Designing a minibinder against an actinomycete ferredoxin

The target was a ferredoxin from Actinomycetes, one of a family of small iron-sulfur proteins that carry electrons. The chain used here may represent a single domain.

Target sequence: MAYVVTDACVDILDQSCVEECPVDCIYQGDRMMYIHPDECVDCGKCMTVCPSDAIHWEHKIPVDLAPFATAAVEFFEEHEDAAGGASSRGPVGVDHPLLRERRGTGED

Starting sequence of the 90-residue minibinder: SRLMREYLRDGRMRERIRELMREFLREEGLPPLSEEDEEALIMLIMAIKYLMDGGEGSFAEFRREYAPPEVMRRITREHRRMIKWALRRL

Predicted structure:
Amino acid sequence: MAYVVTDACVDILDQSCVEECPVDCIYQGDRMMYIHPDECVDCGKCMTVCPSDAIHWEHKIPVDLAPFATAAVEFFEEHEDAAGGASSRGPVGVDHPLLRERRGTGED
Amino acid sequence: SRLMREYLRDGRMRERIRELMREFLREEGLPPLSEEDEEALIMLIMAIKYLMDGGEGSFAEFRREYAPPEVMRRITREHRRMIKWALRRL
Repeated sequence: MAYVVTDACVDILDQSCVEECPVDCIYQGDRMMYIHPDECVDCGKCMTVCPSDAIHWEHKIPVDLAPFATAAVEFFEEHEDAAGGASSRGPVGVDHPLLRERRGTGED
Repeated sequence: SRLMREYLRDGRMRERIRELMREFLREEGLPPLSEEDEEALIMLIMAIKYLMDGGEGSFAEFRREYAPPEVMRRITREHRRMIKWALRRL
């Protein structure tokens, strides 16, 4: 189980969660952040500090947002080098295909 | 914070965490940690537990005082699994 970043993060990228992750498992895509589900230790601090309320515990994620949990798994399967610490890896610079159908204010 | 610093000195909790970490490594067939790495991970697990339980402070503060970037870079995927496993047993 892990915490999951959802669409409220898209095109905002506040990143308050990054400094509060004790294991440095929150990676930057292009338009949102991704929490590595195998690296997350379920501490919940990222959820409490996110000003956009974009982060949910997987056990309690609303059904309509559940695709973001799947997207996180698939993101890290596609980008196997995005592991071992977000700060040393740096931004991945791309997003999961789920975001191709998502629009927001100020979107490209 | 002063309260986090005092919590990190709890000898009973530190020994409990050390026992859990050694059990995990043995059961997973992983090598034992160096004394330096063992101490760093105990401190990290204690800080996580303290903050998860609603303690005052932040991981940014903890990392500045106790876990500089070179320490954080040594934390492996297997160590993260061990942290999660140990936290569930505390």

The site was made mostly of loops. One stretch of the target ran from the helical Glu19 and Glu20 through Cys21, Pro22, Val23 and Asp24. Another ran from His36 to Cys43, with the helical Lys45 just beyond, and Met1, Ala83, Gly84, Gly85 and Ser88 also lay at the site. The binder faced this mixture of acidic and nonpolar groups mainly with its third, fourth and sixth helices.

Every structure and binding effect described here was a computational prediction, not a measurement. Each variant was made from the best design so far and compared with it.

1. Met72 to Phe, in the binder's fifth helix, was predicted to be tolerated, with no real change in binding. The methionine had only grazed the target's Pro22, and the phenylalanine made no lasting contact. An aromatic ring can lie well against proline, but this one apparently found no such fit. The starting design remained the best design so far.

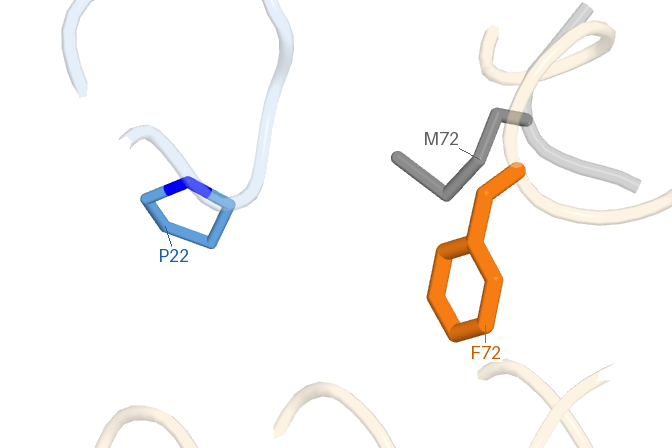
Binder Met72 to Phe is shown near the target's Pro22, with the old side chain gray, the new one orange and target residues blue. Each close-up shows one of several predicted models, with close polar atoms joined by dashes; some don't hold up in repeat predictions, and the text doesn't count them.

2. Glu39 to Arg and Met46 to Phe, both in the binder's third helix, were together predicted to leave binding about the same. Neither position held a steady contact with the target before or after. A positive charge might seem attractive against an acidic protein, but this one probably sat too far away to matter. The edits were not kept.

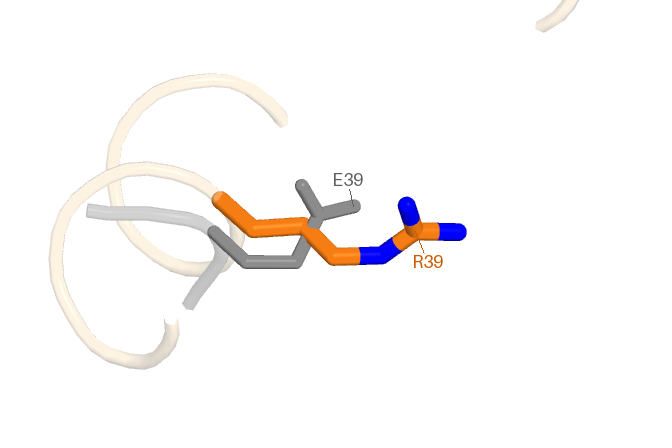
Binder Glu39 to Arg is shown, with no target residue close enough to be drawn.

3. Met72 to Phe returned alongside Arg73 to Gln, and the pair was predicted to be harmless, though no help. Old and new side chains alike brushed the target's Pro22 from position 72 and its Ser88 from position 73. Such glancing contacts seemed to ask little of either residue, and the starting design stayed in place.

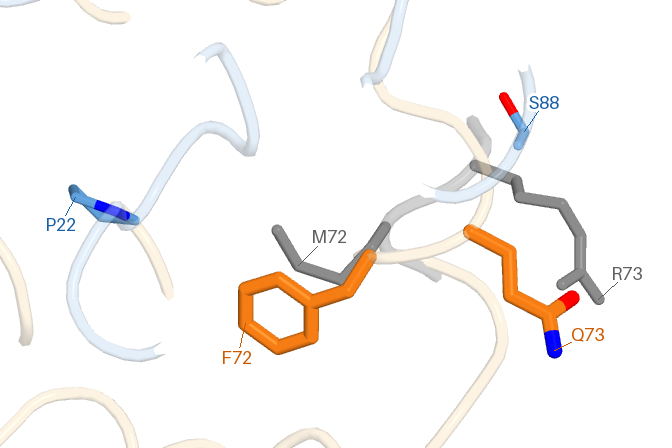
Binder Met72 to Phe and Arg73 to Gln are shown with the target's Pro22 and Ser88.

4. Ser58 to Asp with Lys84 to Arg was predicted to impair binding. The binder's Ser58 had sat in a loop at the edge of the target's Glu20, while its Lys84, in the sixth helix, had rested against Val41. The variant could not be placed reliably on the target, so its contacts were unknown. Aspartate may have been repelled by Glu20, or arginine's broader tip may have fitted poorly. Both edits were dropped.

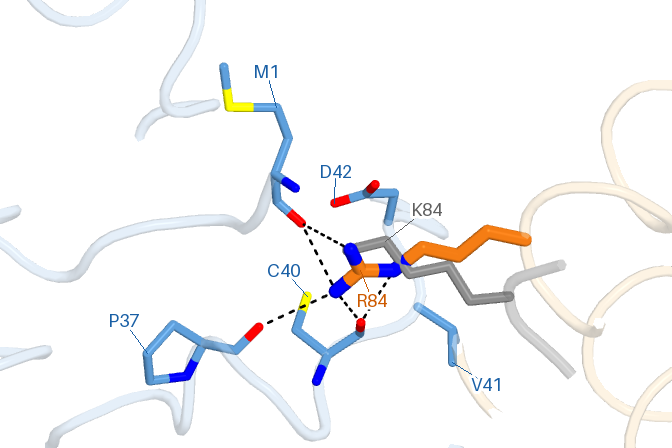
Binder Lys84 to Arg is shown with the target's Met1, Pro37, Cys40, Val41 and Asp42.

5. Phe59 to Tyr, in the fourth helix, was predicted to be tolerated without any clear gain. The phenylalanine had lain against the target's Glu20, Pro22 and Lys45 and made a backbone hydrogen bond to Glu20. Tyrosine kept all of this except the Lys45 contact, and the binder's Ala60 gained a contact with the target's Glu19. Retaining the ring probably preserved the fit, while the hydroxyl added no evident benefit. Phe59 stayed.

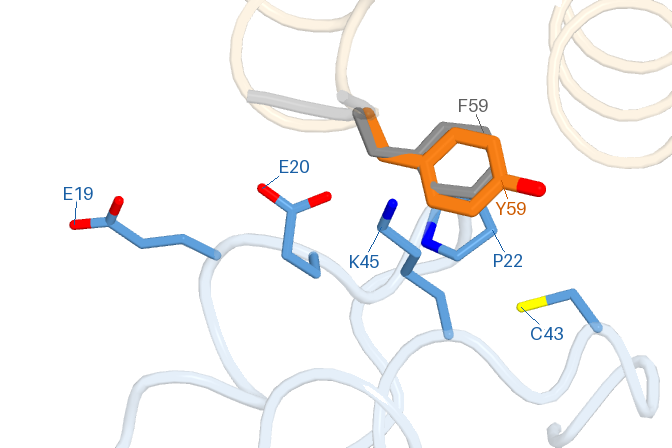
Binder Phe59 to Tyr is shown with the target's Glu19, Glu20, Pro22, Cys43 and Lys45.

6. The variant carrying Leu44 to Phe and Arg63 to Tyr was predicted to bind more weakly. From the third helix, Leu44 had leaned on the target's Pro22, and from the fourth, Arg63 had hydrogen-bonded to the backbone of its Cys21. No dependable arrangement emerged for the new complex. Crowding at Pro22 or the loss of arginine's long, flexible donor could each have been responsible, and neither edit was retained.

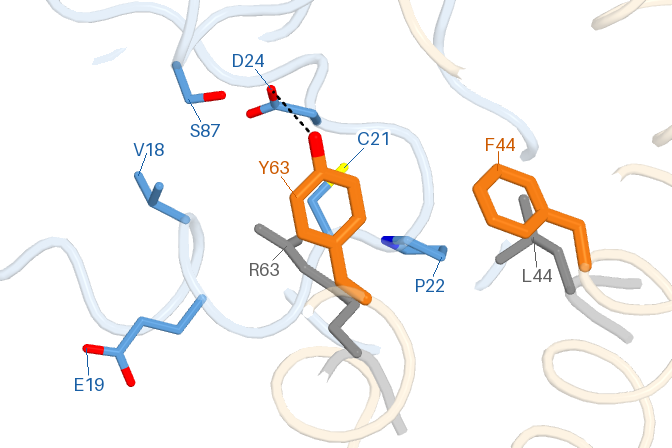
Binder Arg63 to Tyr and Leu44 to Phe are shown with target residues including Glu19, Cys21, Pro22 and Asp24.

7. Ile48 to Trp combined with Phe59 to Asn was predicted to be severely damaging. Both original side chains had helped cover the target's Pro22, Ile48 from the third helix and Phe59 from the fourth. The variant's position on the target was too uncertain to read contacts from. Making one residue much bulkier and the other small and polar plausibly spoiled that nonpolar cover, although their shares of the loss could not be separated. The pair was discarded.

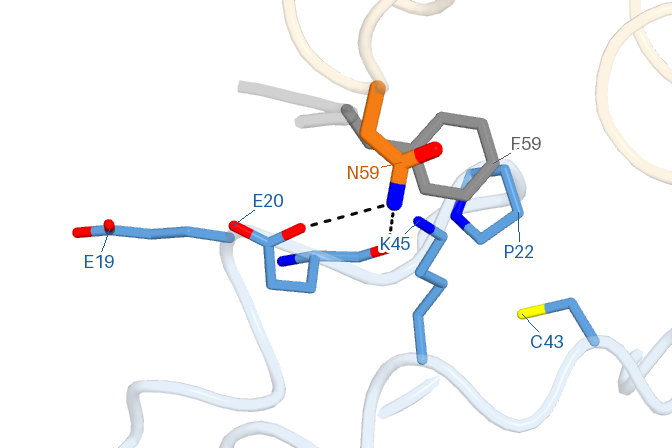
Binder Phe59 to Asn is shown with the target's Glu19, Glu20, Pro22, Cys43 and Lys45.

8. Leu44 to Glu and Ala60 to Val were jointly predicted to be harmful. The leucine had touched the target's Pro22, and the alanine, in the fourth helix, had made a backbone hydrogen bond to Glu20. The prediction gave no trustworthy placement afterward. Glutamate is a poor partner for a nonpolar ring on an acidic surface, and branched valine might have hindered the close approach to Glu20. Both were set aside.

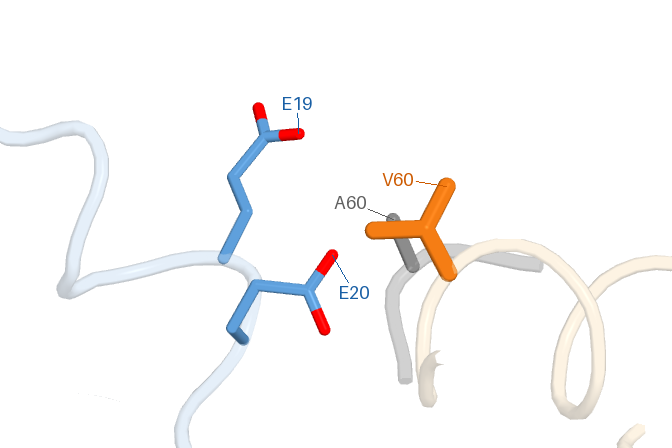
Binder Ala60 to Val is shown with the target's Glu19 and Glu20.

9. Phe59 to Gln together with Arg73 to Tyr was predicted to impair binding. The glutamine still touched the target's Glu20 but lost its backbone bond there and its contacts with Pro22 and Lys45. Tyr73 gave up the faint contact with Ser88.

Elsewhere, the binder's Ile48 left Pro22, Ala60 lost its bond to Glu20, and Arg80 no longer lay against Val23. New contacts from the binder's Phe62 to Pro22, Met72 to Val23 and Arg63 to the Val18 backbone evidently did not compensate. Removal of the ring at 59 seemed the likelier cause, though it was not tested alone. The edits were not kept.

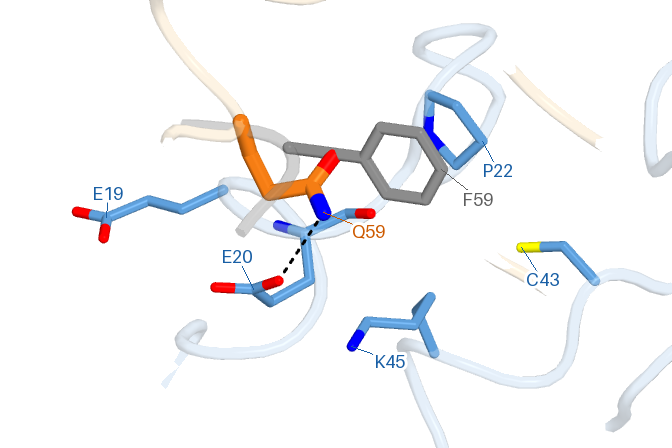
Binder Phe59 to Gln is shown with the target's Glu19, Glu20, Pro22, Cys43 and Lys45.

10. Arg77 to Met, in the sixth helix, was predicted to make little difference to binding. The arginine had only skimmed the target's His36 and Ala83, whereas methionine settled against its Glu39. Glutamate does offer a short nonpolar stem, but this contact apparently added too little, and the starting design remained the best design so far.

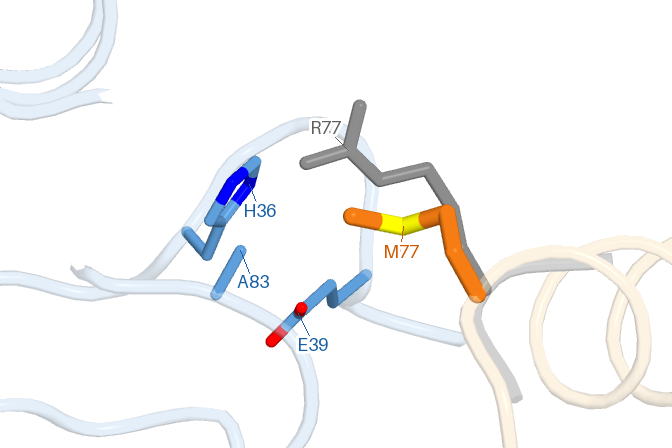
Binder Arg77 to Met is shown with the target's His36, Glu39 and Ala83.

11. Arg73 to Glu with Arg77 to Lys was predicted to be tolerated, leaving binding roughly unchanged. Glu73 grazed the target's Ser88 just as arginine had, despite the reversed charge. Lys77 made no steady contact, and the binder's Ala60 lost its backbone bond to Glu20. Neither arginine appeared essential, but the replacements offered no reason to keep them.

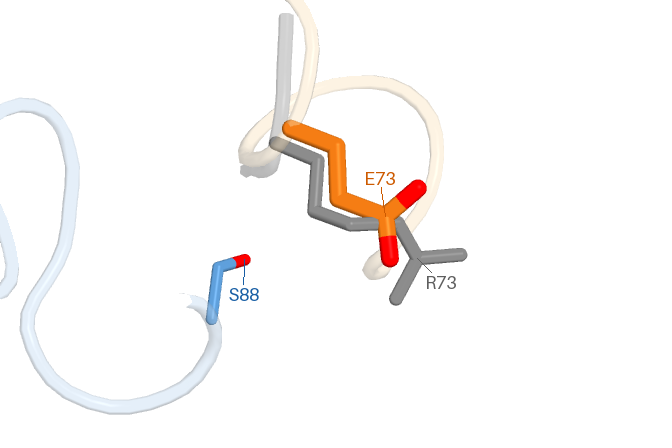
Binder Arg73 to Glu is shown with the target's Ser88.

12. With Arg63 to Leu and Ile83 to Leu, the binder was predicted to bind more weakly. Its Arg63 had bonded to the backbone of the target's Cys21, and its Ile83, in the sixth helix, had rested on Val41. No reliable complex was obtained. A leucine side chain cannot donate a hydrogen bond, and this was the second setback involving Arg63, but the altered shape at 83 might also have mattered. Both edits were dropped.

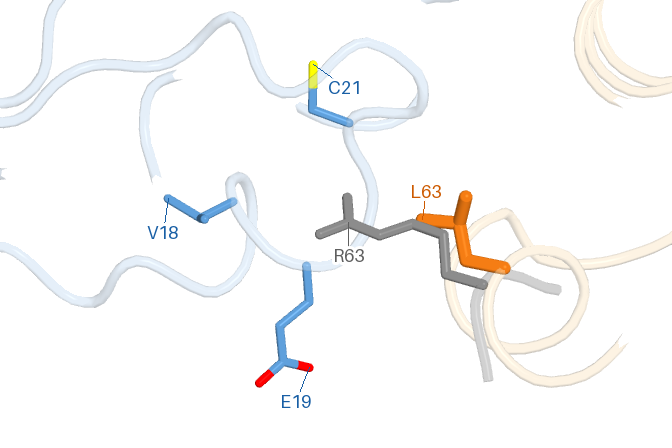
Binder Arg63 to Leu is shown with the target's Val18, Glu19 and Cys21.

13. Phe59 to Lys paired with Arg77 to Lys was predicted to be damaging, and the variant had no well-defined position on the target. Since Lys77 had been tolerated in variant 11, suspicion fell on position 59. Lysine might complement the target's Glu20, but it lacks a flat face for Pro22 and would bring a like charge near Lys45. The starting design was retained.

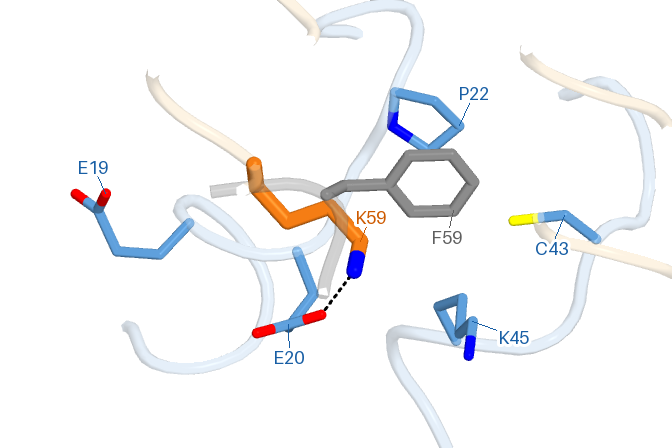
Binder Phe59 to Lys is shown with the target's Glu19, Glu20, Pro22, Cys43 and Lys45.

14. Leu51 to Met, in the third helix, was predicted to improve binding. Leucine had made no steady contact, while the longer, unbranched methionine just reached the target's Lys45. Elsewhere, the binder's Ser58 gained a hydrogen bond to Glu20, Ala60 met Glu19, and Arg80 met the target's Gly84. The direct contact was so light that the benefit may have come from better seating of the whole binder. This variant became the best design so far.

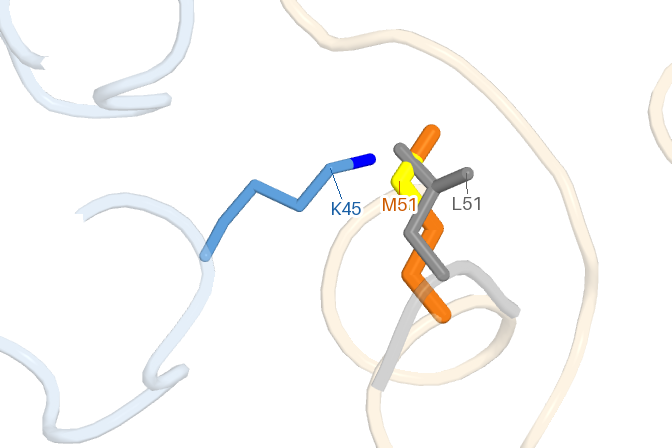
Binder Leu51 to Met is shown with the target's Lys45.

15. Phe62 to Glu and Arg77 to Thr, added to the Met51 design, were predicted to be advantageous. Position 62, in the fourth helix, had no lasting target contact with either residue. In this background Arg77 had lain against the target's Glu39. Threonine kept that contact and added hydrogen bonds to Glu39 and the Gly84 backbone. These bonds offered a plausible explanation, although an indirect effect of Glu62 could not be excluded. Both edits were carried forward.

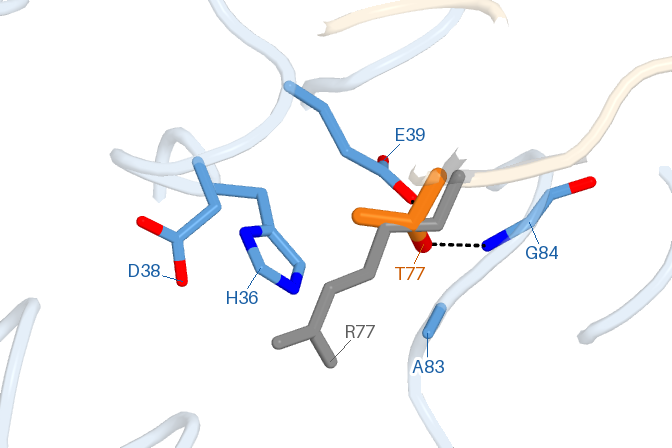
Binder Arg77 to Thr is shown with the target's His36, Asp38, Glu39, Ala83 and Gly84.

16. Ala40 to Asp with Thr77 to Tyr was predicted to bind more tightly still. Position 40, in the third helix, stayed out of steady contact. Tyrosine gave up threonine's hydrogen bonds but spread across the target's His36, Asp38, Glu39 and Ala83 and hydrogen-bonded to Asp38. A broad ring with a polar tip seemed well suited to this patch, though the edit was not isolated.

The binder's Phe59 also gained a contact with Cys43. Its Lys84 lost a salt bridge with Asp42 while meeting Cys40 and bonding to the Pro37 backbone, and its Leu44 eased away from Pro22. With both edits, this became the best design so far.

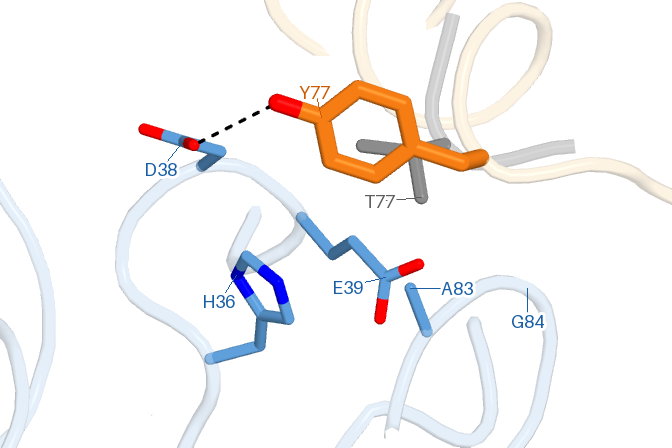
Binder Thr77 to Tyr is shown with the target's His36, Asp38, Glu39, Ala83 and Gly84.

17. Ile48 to Tyr and Met51 to Ile were predicted to impair binding greatly. By this stage Ile48 lay against the target's Pro22 and Val41, and Met51 against its Lys45. The variant could not be positioned with any certainty. As in variant 7, a large aromatic residue at 48 accompanied a large loss, suggesting limited room, but isoleucine at 51 may also have lacked methionine's reach. Neither was kept.

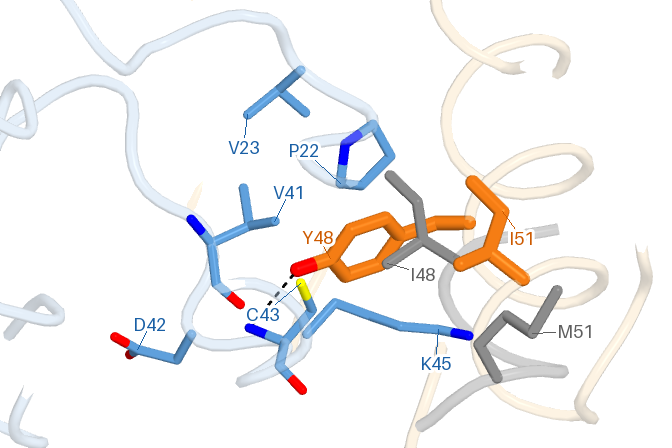
Binder Ile48 to Tyr and Met51 to Ile are shown with target residues including Pro22, Val41, Cys43 and Lys45.

18. Leu44 to Arg was predicted to be harmful. Leucine now only brushed the target's Pro22, whereas arginine pressed against it and hydrogen-bonded to its backbone, and the binder's Ile83 gained a contact with Val23. However, the binder's Ile48 lost Val41, Phe59 lost Cys43, and Arg63 lost a bond to the Glu19 backbone. The local gain seemed to come at the expense of the surrounding fit, so Leu44 stayed.

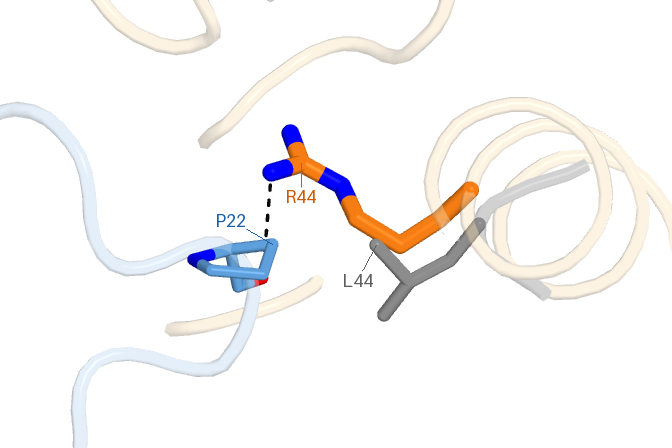
Binder Leu44 to Arg is shown with the target's Pro22.

19. Arg80 to Lys, in the sixth helix, was predicted to impair binding. Arginine had lain against the target's Val23, Glu39 and Gly84 and bonded to the backbones of Val23 and Gly84. Lysine kept the Val23 and Glu39 contacts, adding a salt bridge with Glu39 and a bond to the Asp24 backbone. It lost Gly84 altogether, and the binder's Tyr77 lost the target's Ala83. Arginine's wide, flat tip probably spanned these loops in a way that charge alone could not replace, and it was retained.

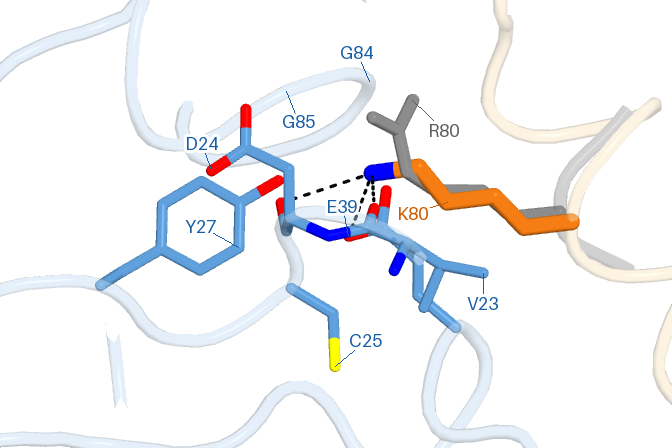
Binder Arg80 to Lys is shown with target residues including Val23, Asp24, Glu39 and Gly84.

The best design overall was variant 16, which differed from the start by Ala40 to Asp, Leu51 to Met, Phe62 to Glu and Arg77 to Tyr. It was predicted to bind far more tightly than the starting design, through a confidently modelled interface.

Final sequence: SRLMREYLRDGRMRERIRELMREFLREEGLPPLSEEDEEDLIMLIMAIKYMMDGGEGSFAEERREYAPPEVMRRITYEHRRMIKWALRRL

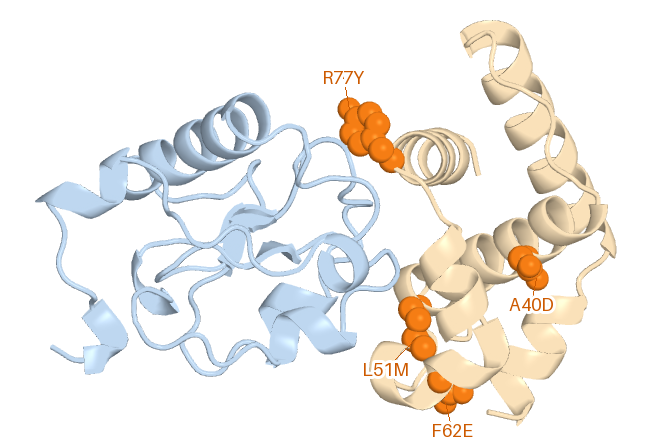
The whole final complex is shown with the target pale blue, the binder pale orange and the side chains that differ from the start as orange spheres.

The predictions favored a close nonpolar fit around the target's Pro22, Val41, Cys43 and Lys45. On the binder this meant an aromatic ring at 59, either Phe or Tyr, a compact Ile at 48 and a flexible Met at 51. Met52 covered the target's Cys43, while the binder's Ile83 and Leu87 covered Val41, though none of these was tested alone.

Around that core, the predictions favored side chains that could bond to the target's exposed backbone: Arg63 to Glu19 and Cys21, Arg80 to Val23 and Gly84, and Lys84 to Met1, Pro37 and Cys40. The evidence was clearest for Arg80, the only one of these changed alone. At binder position 77 they favored a hydroxyl-bearing residue, especially a tyrosine lying across the target's His36 to Glu39 loop. Binder positions 39, 46, 72 and 73 seemed permissive, and the contributions of Asp40 and Glu62 remained unresolved.

The predictions argued against replacing Leu44 with arginine or Arg80 with lysine. From paired edits, and so less firmly, they also disfavored large aromatics at 48, nonaromatic polar residues at 59, Phe or Glu at 44, and the loss of Arg63. Even on this acidic target, a new positive charge or hydrogen bond was not favored when it came at the cost of neighboring contacts.